Client: The target is a methyltransferase, with this sequence: MTCARKPDEQRNAYDEYVTPEWCAEGLYDLIPFPEDWTYLEPCRNSASGVFYSRMPLGSAWGEIQEGVDYLNTEYNHVDCIITNPPYSLAREFVDKALKDADVVIMLLRLNFLESKTRFEWWLDNAPTTVITISKRPSFQSNGRTDGQAYAYFVWDKKNRLGLPPFMWLAPPEADLK

The starting minibinder is: MDEVQRKRLKRLMNWLDRANEAGKPLDKVEAIVTRFLENLPEAAEDLAAFAAEKDNPVRRVVKEVAKRFQ

Predicted structure:
Amino acid sequence: MTCARKPDEQRNAYDEYVTPEWCAEGLYDLIPFPEDWTYLEPCRNSASGVFYSRMPLGSAWGEIQEGVDYLNTEYNHVDCIITNPPYSLAREFVDKALKDADVVIMLLRLNFLESKTRFEWWLDNAPTTVITISKRPSFQSNGRTDGQAYAYFVWDKKNRLGLPPFMWLAPPEADLK
Amino acid sequence: MDEVQRKRLKRLMNWLDRANEAGKPLDKVEAIVTRFLENLPEAAEDLAAFAAEKDNPVRRVVKEVAKRFQ
């Protein structure tokens, strides 16, 4: 269940909520994303966002703080969406992304897979690959984690990437000591 | 170049080898390399060195494009 956290926990006291660099780097180490594909990052954070900065220059984007609300913006269809969507809107983002792209990759809590209220939705919208993250990431500037396990959920019904059903993203080399 | 830019350059180089193996259209390869160098011209020396390591149709395109940014 991806239930909302208490408001003050969701409102990171440091005004910063960003995907750690190693999470994005690990994804790009595992998947050789084609340079001749078109990409969209609906929640890019900034022009230097960890996923957006790894996409071909000029890739499509959204970011509510920059005035582009993905859920209310029409986009041309792209080959691939990669993003970390807002927690409370994860399903809405996935629903729209599946219309906007052939390949959808979302960084989500692992417990997103469990929900009695989403059971029927999952029967129609199961991811094709789950990439578990072997360390709990910190989304806060102070390095603290939220105690949750995360994964990249991949929807690639046309099998354009050829990924196995389960993969593991290695933790940073420093953590293996 | 910063660390993210260096890794992006390495991914481009890996893709260029796959593009050669797949026989991707050379005009597309030229456009992708040109756009990359328009936005990161300091990568031209590295791409020229990459192109010089082997001889194939894609690397010949990379060599010619890199010259324009050196």

Consultant: All the structures and binding changes discussed here are computed predictions, not experimental observations.

Client: The first trial changes binder Lys7 to Arg. In helix 1, the lysine lies against target Glu25 and forms a salt bridge with it. Is the variant predicted to improve on the start?

Consultant: No, it is a step backward, with no reliable bound arrangement. Arginine keeps the positive charge, so the difficulty may be fitting its broader tip beside the glutamate. The start remains the current lead.

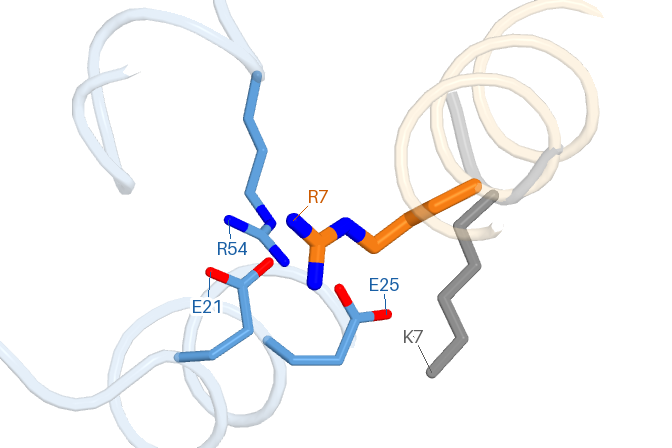
Lys7 to Arg is overlaid on the earlier pose, with the old side chain gray, the new one orange, and target Glu21, Glu25 and Arg54 blue. In every panel, a dashed line is a polar contact in that particular model; the text counts only contacts that most of the models share.

Client: Next come Lys24 to Asn, Arg35 to Met and Asn39 to Lys. The loop lysine pairs with target Asp36. In helix 2, the arginine hydrogen-bonds to the backbone of target Leu57, and the asparagine rests against that leucine. Does the variant gain or lose affinity?

Consultant: It loses predicted affinity, and its placement is uncertain. Giving up both a salt bridge and a hydrogen bond could explain that, though the three effects cannot be separated.

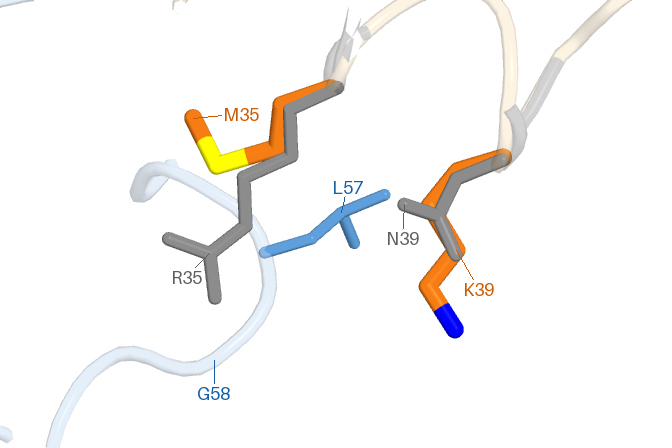
Arg35 to Met and Asn39 to Lys are overlaid on the earlier pose near target Leu57 and Gly58.

Client: Take Val4 to Ala, Trp15 to Lys and Arg35 to Ala. In helix 1, the valine grazes target Glu21, Ser53 and Arg54, while the tryptophan covers target Pro34, Glu35 and Asp36. The arginine bonds to target Leu57. Do these mutations compromise recognition?

Consultant: Yes, predicted recognition suffers, and no clear pose emerges. Lysine might seem suited to an acidic loop, but it probably cannot replace a broad ring lying on proline. Either alanine could also contribute.

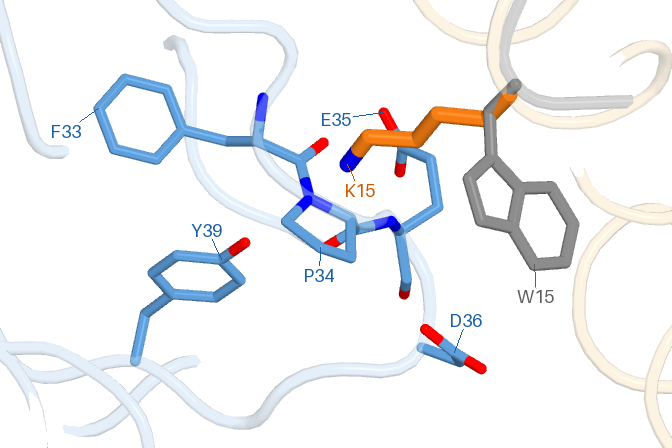
Trp15 to Lys is overlaid on the earlier pose beside target Pro34, Glu35 and Asp36.

Client: Now Leu12 to His, Trp15 to Val and Lys28 to His. The tryptophan covers that same loop, the leucine brushes target Glu35, and the lysine, in helix 2, just reaches target Asp36. Is it correct that this variant outperforms the current lead?

Consultant: No, predicted binding is on par, so the start stays. The binder sits differently, however: its Val15 meets target Ile64 and Gln65, while its His28 hydrogen-bonds to the backbone of target Gln65 and leans on target Glu66. Binder His12 has no lasting partner. A similar outcome can conceal a different interface.

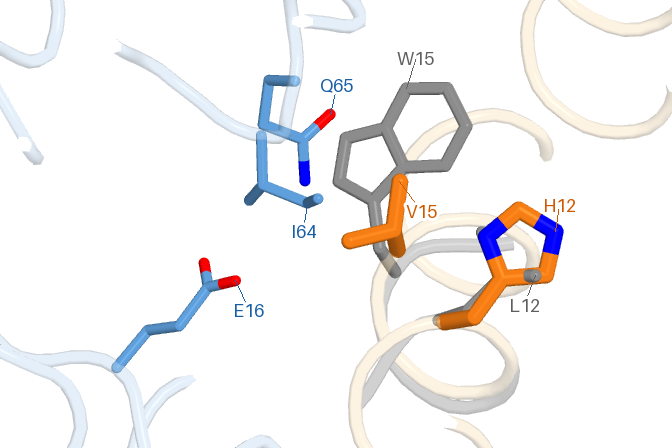
Trp15 to Val and Leu12 to His appear near target Glu16, Ile64 and Gln65, with the old binder overlaid on the new pose.

Client: What is your verdict on Asn39 to Ile, where the asparagine rests on target Leu57: a help, a hindrance or neither?

Consultant: A hindrance to predicted binding, with no dependable pose. A hydrophobic partner for leucine sounds reasonable, but isoleucine branches close to the backbone and may fit this spot poorly.

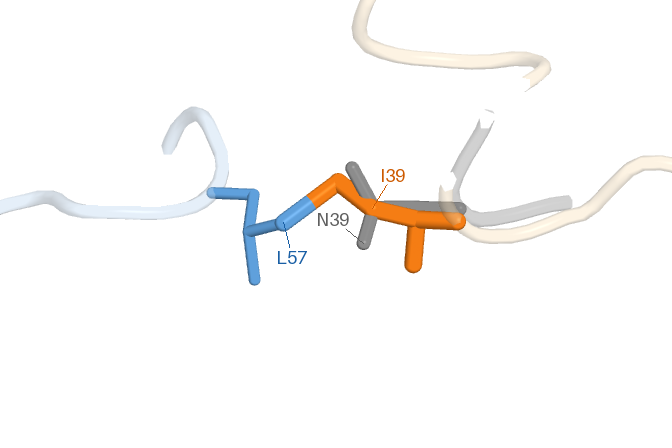
Asn39 to Ile is shown beside target Leu57.

Client: Is Val4 to Leu favourable for binding? The valine only skims target Glu21, Ser53 and Arg54.

Consultant: Yes, it is predicted to be favourable, and this becomes the current lead. Binder Leu4 settles against target Arg54, and binder Arg11 gains a salt bridge to target Asp29. Leucine's extra reach probably lets it meet the arginine's hydrocarbon stem, since even charged residues offer nonpolar surface.

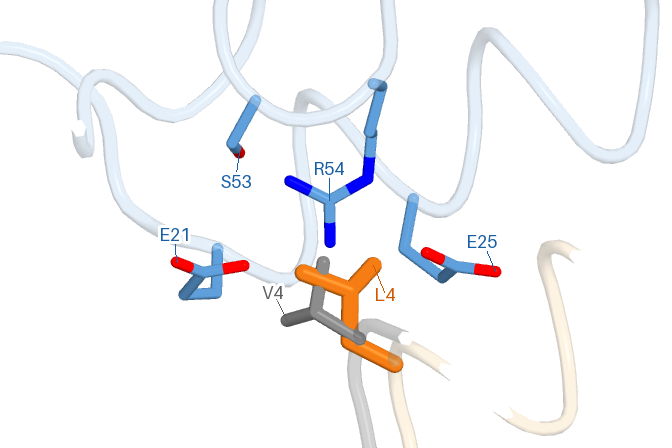
Val4 to Leu is shown with target Glu21, Glu25, Ser53 and Arg54.

Client: Ala44 to Val alters a helix 3 residue with no persistent target contact. Is it predicted to improve on the current lead?

Consultant: No, it is a large step backward, and the binder has no convincing placement. Target contacts do not explain this. Valine may disturb the binder's own fold, as it suits helices less well than alanine.

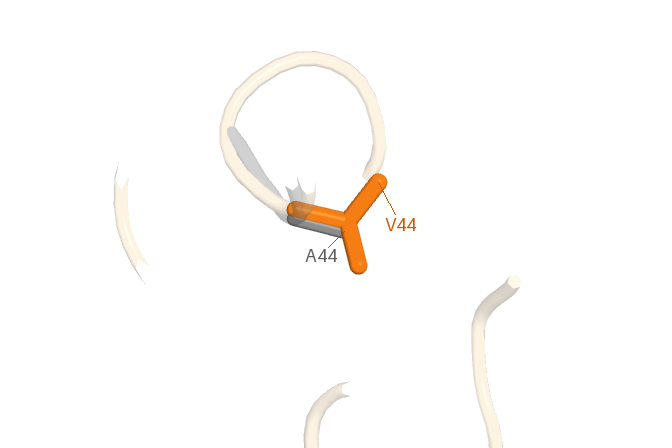
Ala44 to Val is overlaid on the earlier pose, with no target residue close enough to draw.

Client: In the current lead, binder Lys28 lies against target Asp36. Does Lys28 to Ala gain or lose affinity?

Consultant: It loses a great deal of predicted affinity, leaving the pose unresolved. This position seems to need length, positive charge or both to engage the aspartate, and alanine supplies neither.

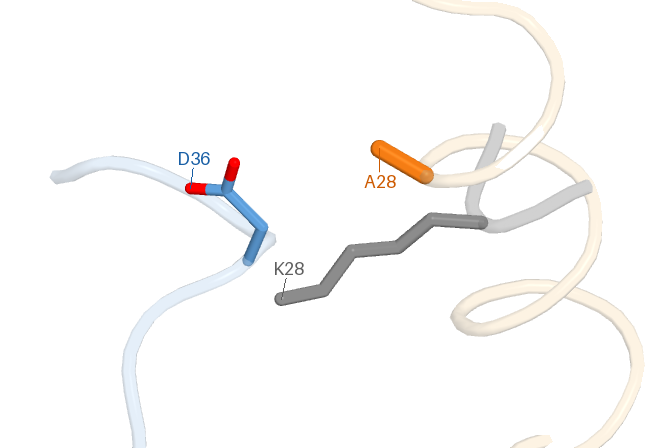
Lys28 to Ala is shown beside target Asp36.

Client: Does Trp15 to Gln compromise recognition? The tryptophan still spans target Pro34, Glu35 and Asp36.

Consultant: Yes, modelled recognition is badly compromised, with no trustworthy pose. Here the position is tested alone, and the result suggests that this binding arrangement depends on a wide, flat surface that glutamine cannot offer.

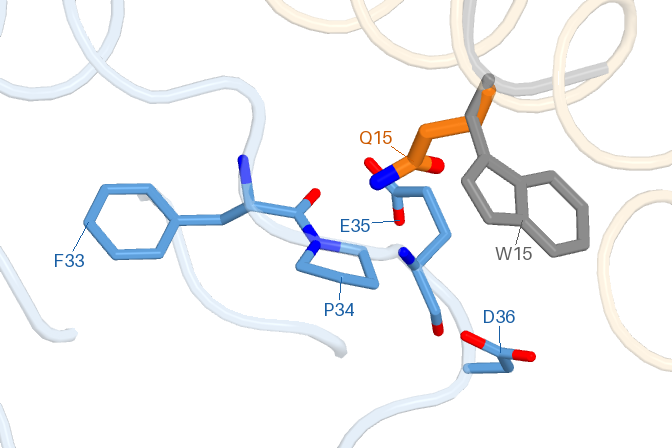
Trp15 to Gln is overlaid on the earlier pose near target Phe33, Pro34, Glu35 and Asp36.

Client: Consider Arg11 to Ser, Lys24 to Phe and Ile32 to Val. The helix 1 arginine bridges to target Glu25 and Asp29 and rests on target Tyr28, though near the like charge of target Arg54. The lysine pairs with target Asp36, and the helix 2 isoleucine touches target Glu35 and Asp36. Is it correct that this variant outperforms the current lead?

Consultant: No, it is predicted to underperform severely, and its contacts cannot be assigned. Removing two positive charges that face acidic residues is a plausible cause. The valine's own effect is unknown.

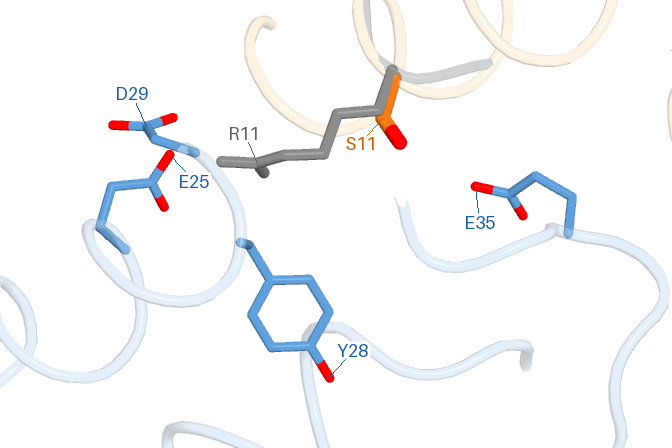
Arg11 to Ser is overlaid on the earlier pose among target Glu25, Tyr28, Asp29 and Glu35.

Client: What about Leu4 to Gln, Arg11 to Ala and Lys24 to Asp? The leucine meets target Arg54, the arginine pairs with target Glu25 and Asp29, and the lysine with target Asp36. A help, a hindrance or neither?

Consultant: A major hindrance to predicted binding, without a settled pose. The new side chains cannot make those salt bridges, and binder Asp24 may repel target Asp36, although no single mutation can be blamed.

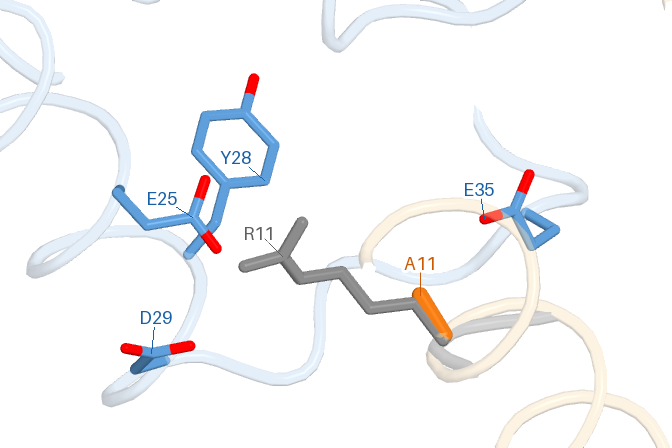
Arg11 to Ala is overlaid on the earlier pose beside target Glu25, Tyr28, Asp29 and Glu35.

Client: Are Arg8 to Lys, Asn20 to Glu and Lys28 to Arg favourable together? In helix 1, the arginine lightly brushes the target from Ser53 to Pro56, and the asparagine has no regular partner. The lysine rests on target Asp36.

Consultant: Yes, the prediction is favourable, and all three enter the current lead. Binder Lys8 hydrogen-bonds to the backbone of target Tyr52 and Met55 and touches target Ser53 and Leu57. Binder Arg28 adds a salt bridge to target Asp36, while binder Glu20 stays unengaged.

The pose also shifts. Binder Leu4 moves from target Arg54 to Ser53, binder Arg11 trades target Glu25 for Glu35, and binder Lys7 stops packing against target Glu25. The new polar contacts may drive the gain, but no mutation is isolated.

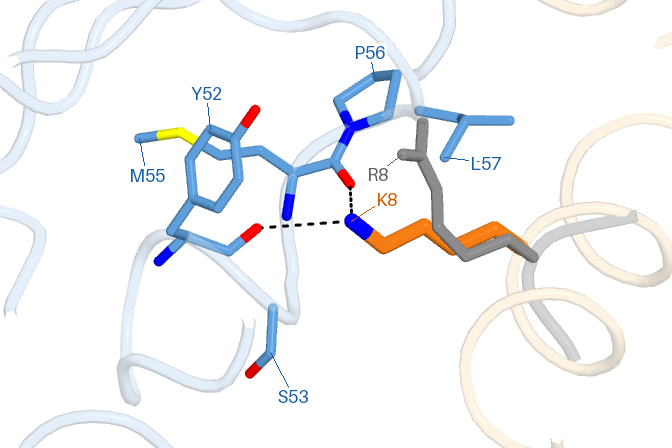
Arg8 to Lys appears near target Tyr52, Ser53, Met55 and Leu57, with the old binder overlaid on the new pose.

Client: Lys8 to Arg replaces the lysine that bonds to the backbone of target Tyr52 and Met55. Is it predicted to improve on the current lead?

Consultant: No, it is a big step backward, and no pose is well supported. With the rest of this binder unchanged, arginine's larger tip may not fit where lysine's compact amino group meets the backbone.

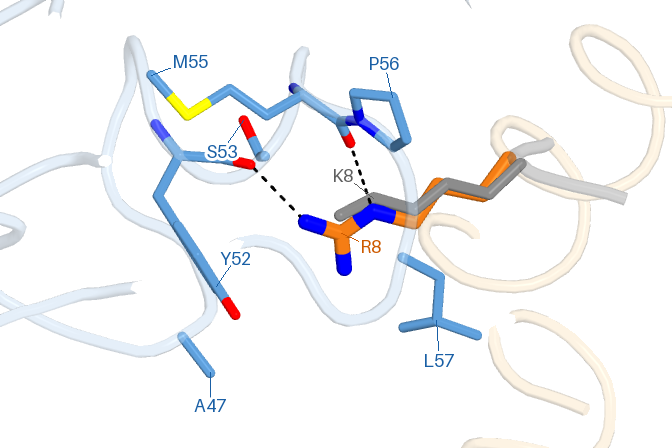
Lys8 to Arg is shown with target Tyr52, Ser53, Met55 and Leu57.

Client: Binder Leu40, in a loop, nestles against target Leu57. Does Leu40 to Thr gain or lose affinity?

Consultant: Predicted affinity falls sharply, and the docking becomes uncertain. Threonine is shorter and more polar, so it probably gives up the hydrophobic contact between the two leucines.

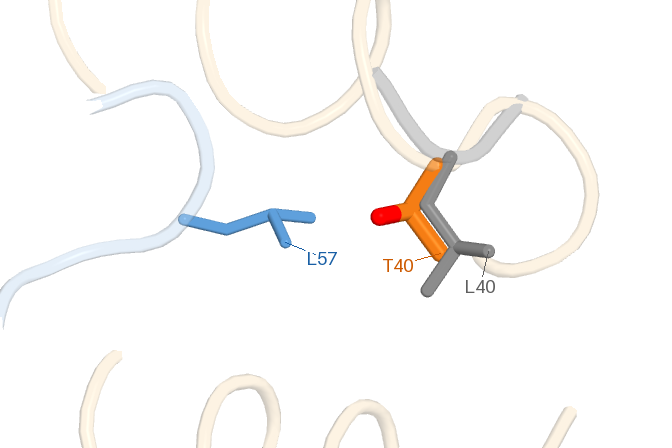
Leu40 to Thr is overlaid on the earlier pose beside target Leu57.

Client: Next are Leu4 to Tyr, Lys8 to Tyr and Arg35 to Gly. The leucine touches target Ser53, the lysine bonds to target Tyr52 and Met55, and the arginine now only skirts the target around Trp37 and Leu57. Do they compromise recognition?

Consultant: Yes, predicted recognition is greatly weakened, with no clear placement. Two bulky rings may crowd the target around Ser53, and glycine may loosen the binder's helix 2. Any of these could contribute.

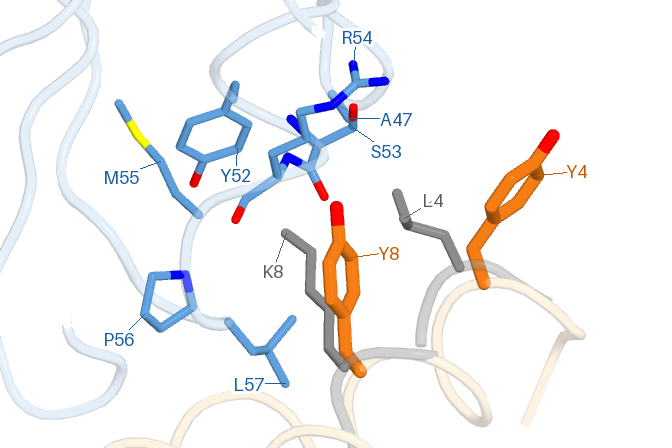
Lys8 to Tyr and Leu4 to Tyr are overlaid on the earlier pose along target Tyr52 through Leu57.

Client: Take Lys8 to Arg, Ile32 to Val and Asn39 to Ala. The lysine holds the backbone of target Tyr52 and Met55, the isoleucine meets target Asp36, and the asparagine lies on target Leu57 and Gly58. Is it correct that this variant outperforms the current lead?

Consultant: Yes, by a wide predicted margin, and it becomes the current lead. Binder Arg8 hydrogen-bonds to the backbone of target Ser53, binder Val32 fits against target Glu35 and Asp36, and binder Ala39 touches target Leu57.

As the pose shifts, binder Leu4 returns from target Ser53 to Arg54, binder Lys7 packs and pairs with target Glu25, and binder Arg11 releases target Glu35. Since Lys8 to Arg alone is very damaging in the predictions, one or both accompanying mutations appear to change its setting. Perhaps smaller side chains on helix 2 let the binder sit in a way that accommodates arginine.

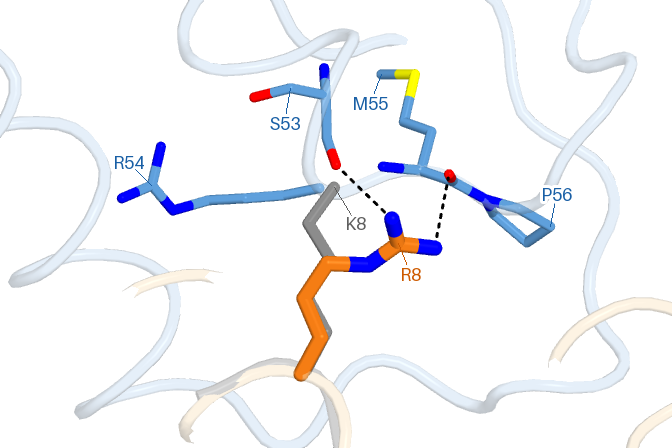
Lys8 to Arg appears near target Ser53, Arg54, Met55 and Pro56, with the old binder overlaid on the new pose.

Client: What is your verdict on Glu3 to Arg, Leu4 to Met and Arg28 to Lys? The helix 1 glutamate has no stable target contact, the leucine leans on target Arg54, and the arginine pairs with target Asp36. A help, a hindrance or neither?

Consultant: A hindrance to predicted binding. Binder Arg3 gains a salt bridge to target Glu25, and binder Lys7 gains one to target Asp29. However, binder Met4 scarcely reaches target Glu21 and Arg54, and binder Lys28 touches target Asp36 without a salt bridge. Those losses seem to outweigh the added charge pairs.

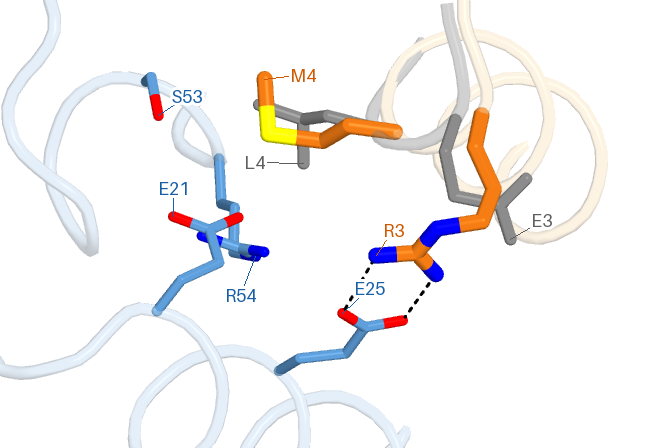
Leu4 to Met and Glu3 to Arg are shown with target Glu21, Glu25, Ser53 and Arg54.

Client: Is Arg28 to Lys favourable on its own? The arginine both rests against target Asp36 and forms a salt bridge with it.

Consultant: No, it is predicted to be strongly unfavourable. The lysine makes only glancing contact with the aspartate, suggesting that arginine's reach and forked tip matter beyond charge. The milder loss in the previous trial hints that the other mutations there partly compensate.

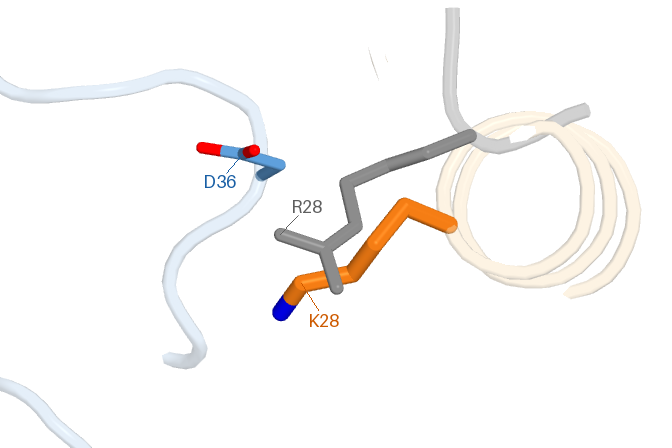
Arg28 to Lys is shown beside target Asp36.

Client: Which design comes out best overall?

Consultant: The one from the trial combining Lys8 to Arg, Ile32 to Val and Asn39 to Ala. Relative to the start, it carries Val4 to Leu, Asn20 to Glu, Lys28 to Arg, Ile32 to Val and Asn39 to Ala, with position 8 back at arginine. It is predicted to bind far better than the start, through a confidently modelled interface.

Its sequence is: MDELQRKRLKRLMNWLDRAEEAGKPLDRVEAVVTRFLEALPEAAEDLAAFAAEKDNPVRRVVKEVAKRFQ

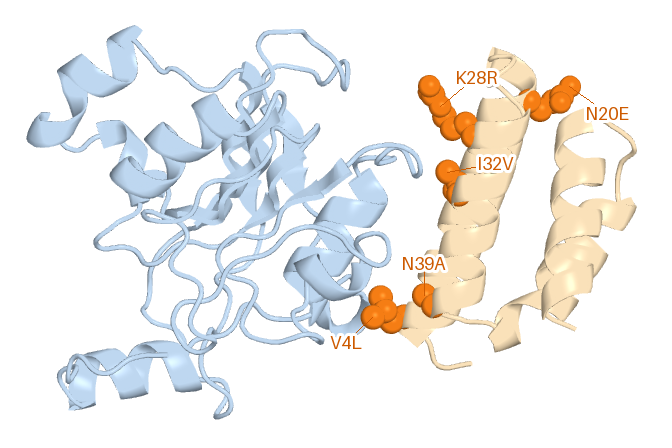
The whole final complex shows the target in pale blue and the binder in pale orange, with side chains that differ from the start as orange spheres.

Client: What does this target want from a binder?

Consultant: The predictions favour broad packing and positive charge around the target loop from Pro34 to Asp36. Binder Trp15 supplies the surface, while binder Lys24 and Arg28 pair with target Asp36. Single mutations give the clearest support for the tryptophan and for arginine over lysine at position 28.

Along the binder's helix 1, they favour Leu4 against target Arg54 and Lys7 paired with target Glu25. Binder Arg11 rests on target Tyr28, though it is only ever replaced alongside other residues. Binder position 8 offers a hydrogen bond to the target backbone, with the choice of lysine or arginine depending on the surrounding sequence.

On helix 2, the favoured combination has compact Val32 against the target's acidic loop and Ala39 against target Leu57. Binder Arg35 bonds to the backbone of target Glu35 and lies on target Pro56 and Leu57.

The predictions argue against stripping positive charges that face the target's acidic residues, and against isoleucine at binder position 39, threonine at 40 or valine at 44. They also discourage treating lysine and arginine as interchangeable, because shape and setting appear to matter even when the charge is the same.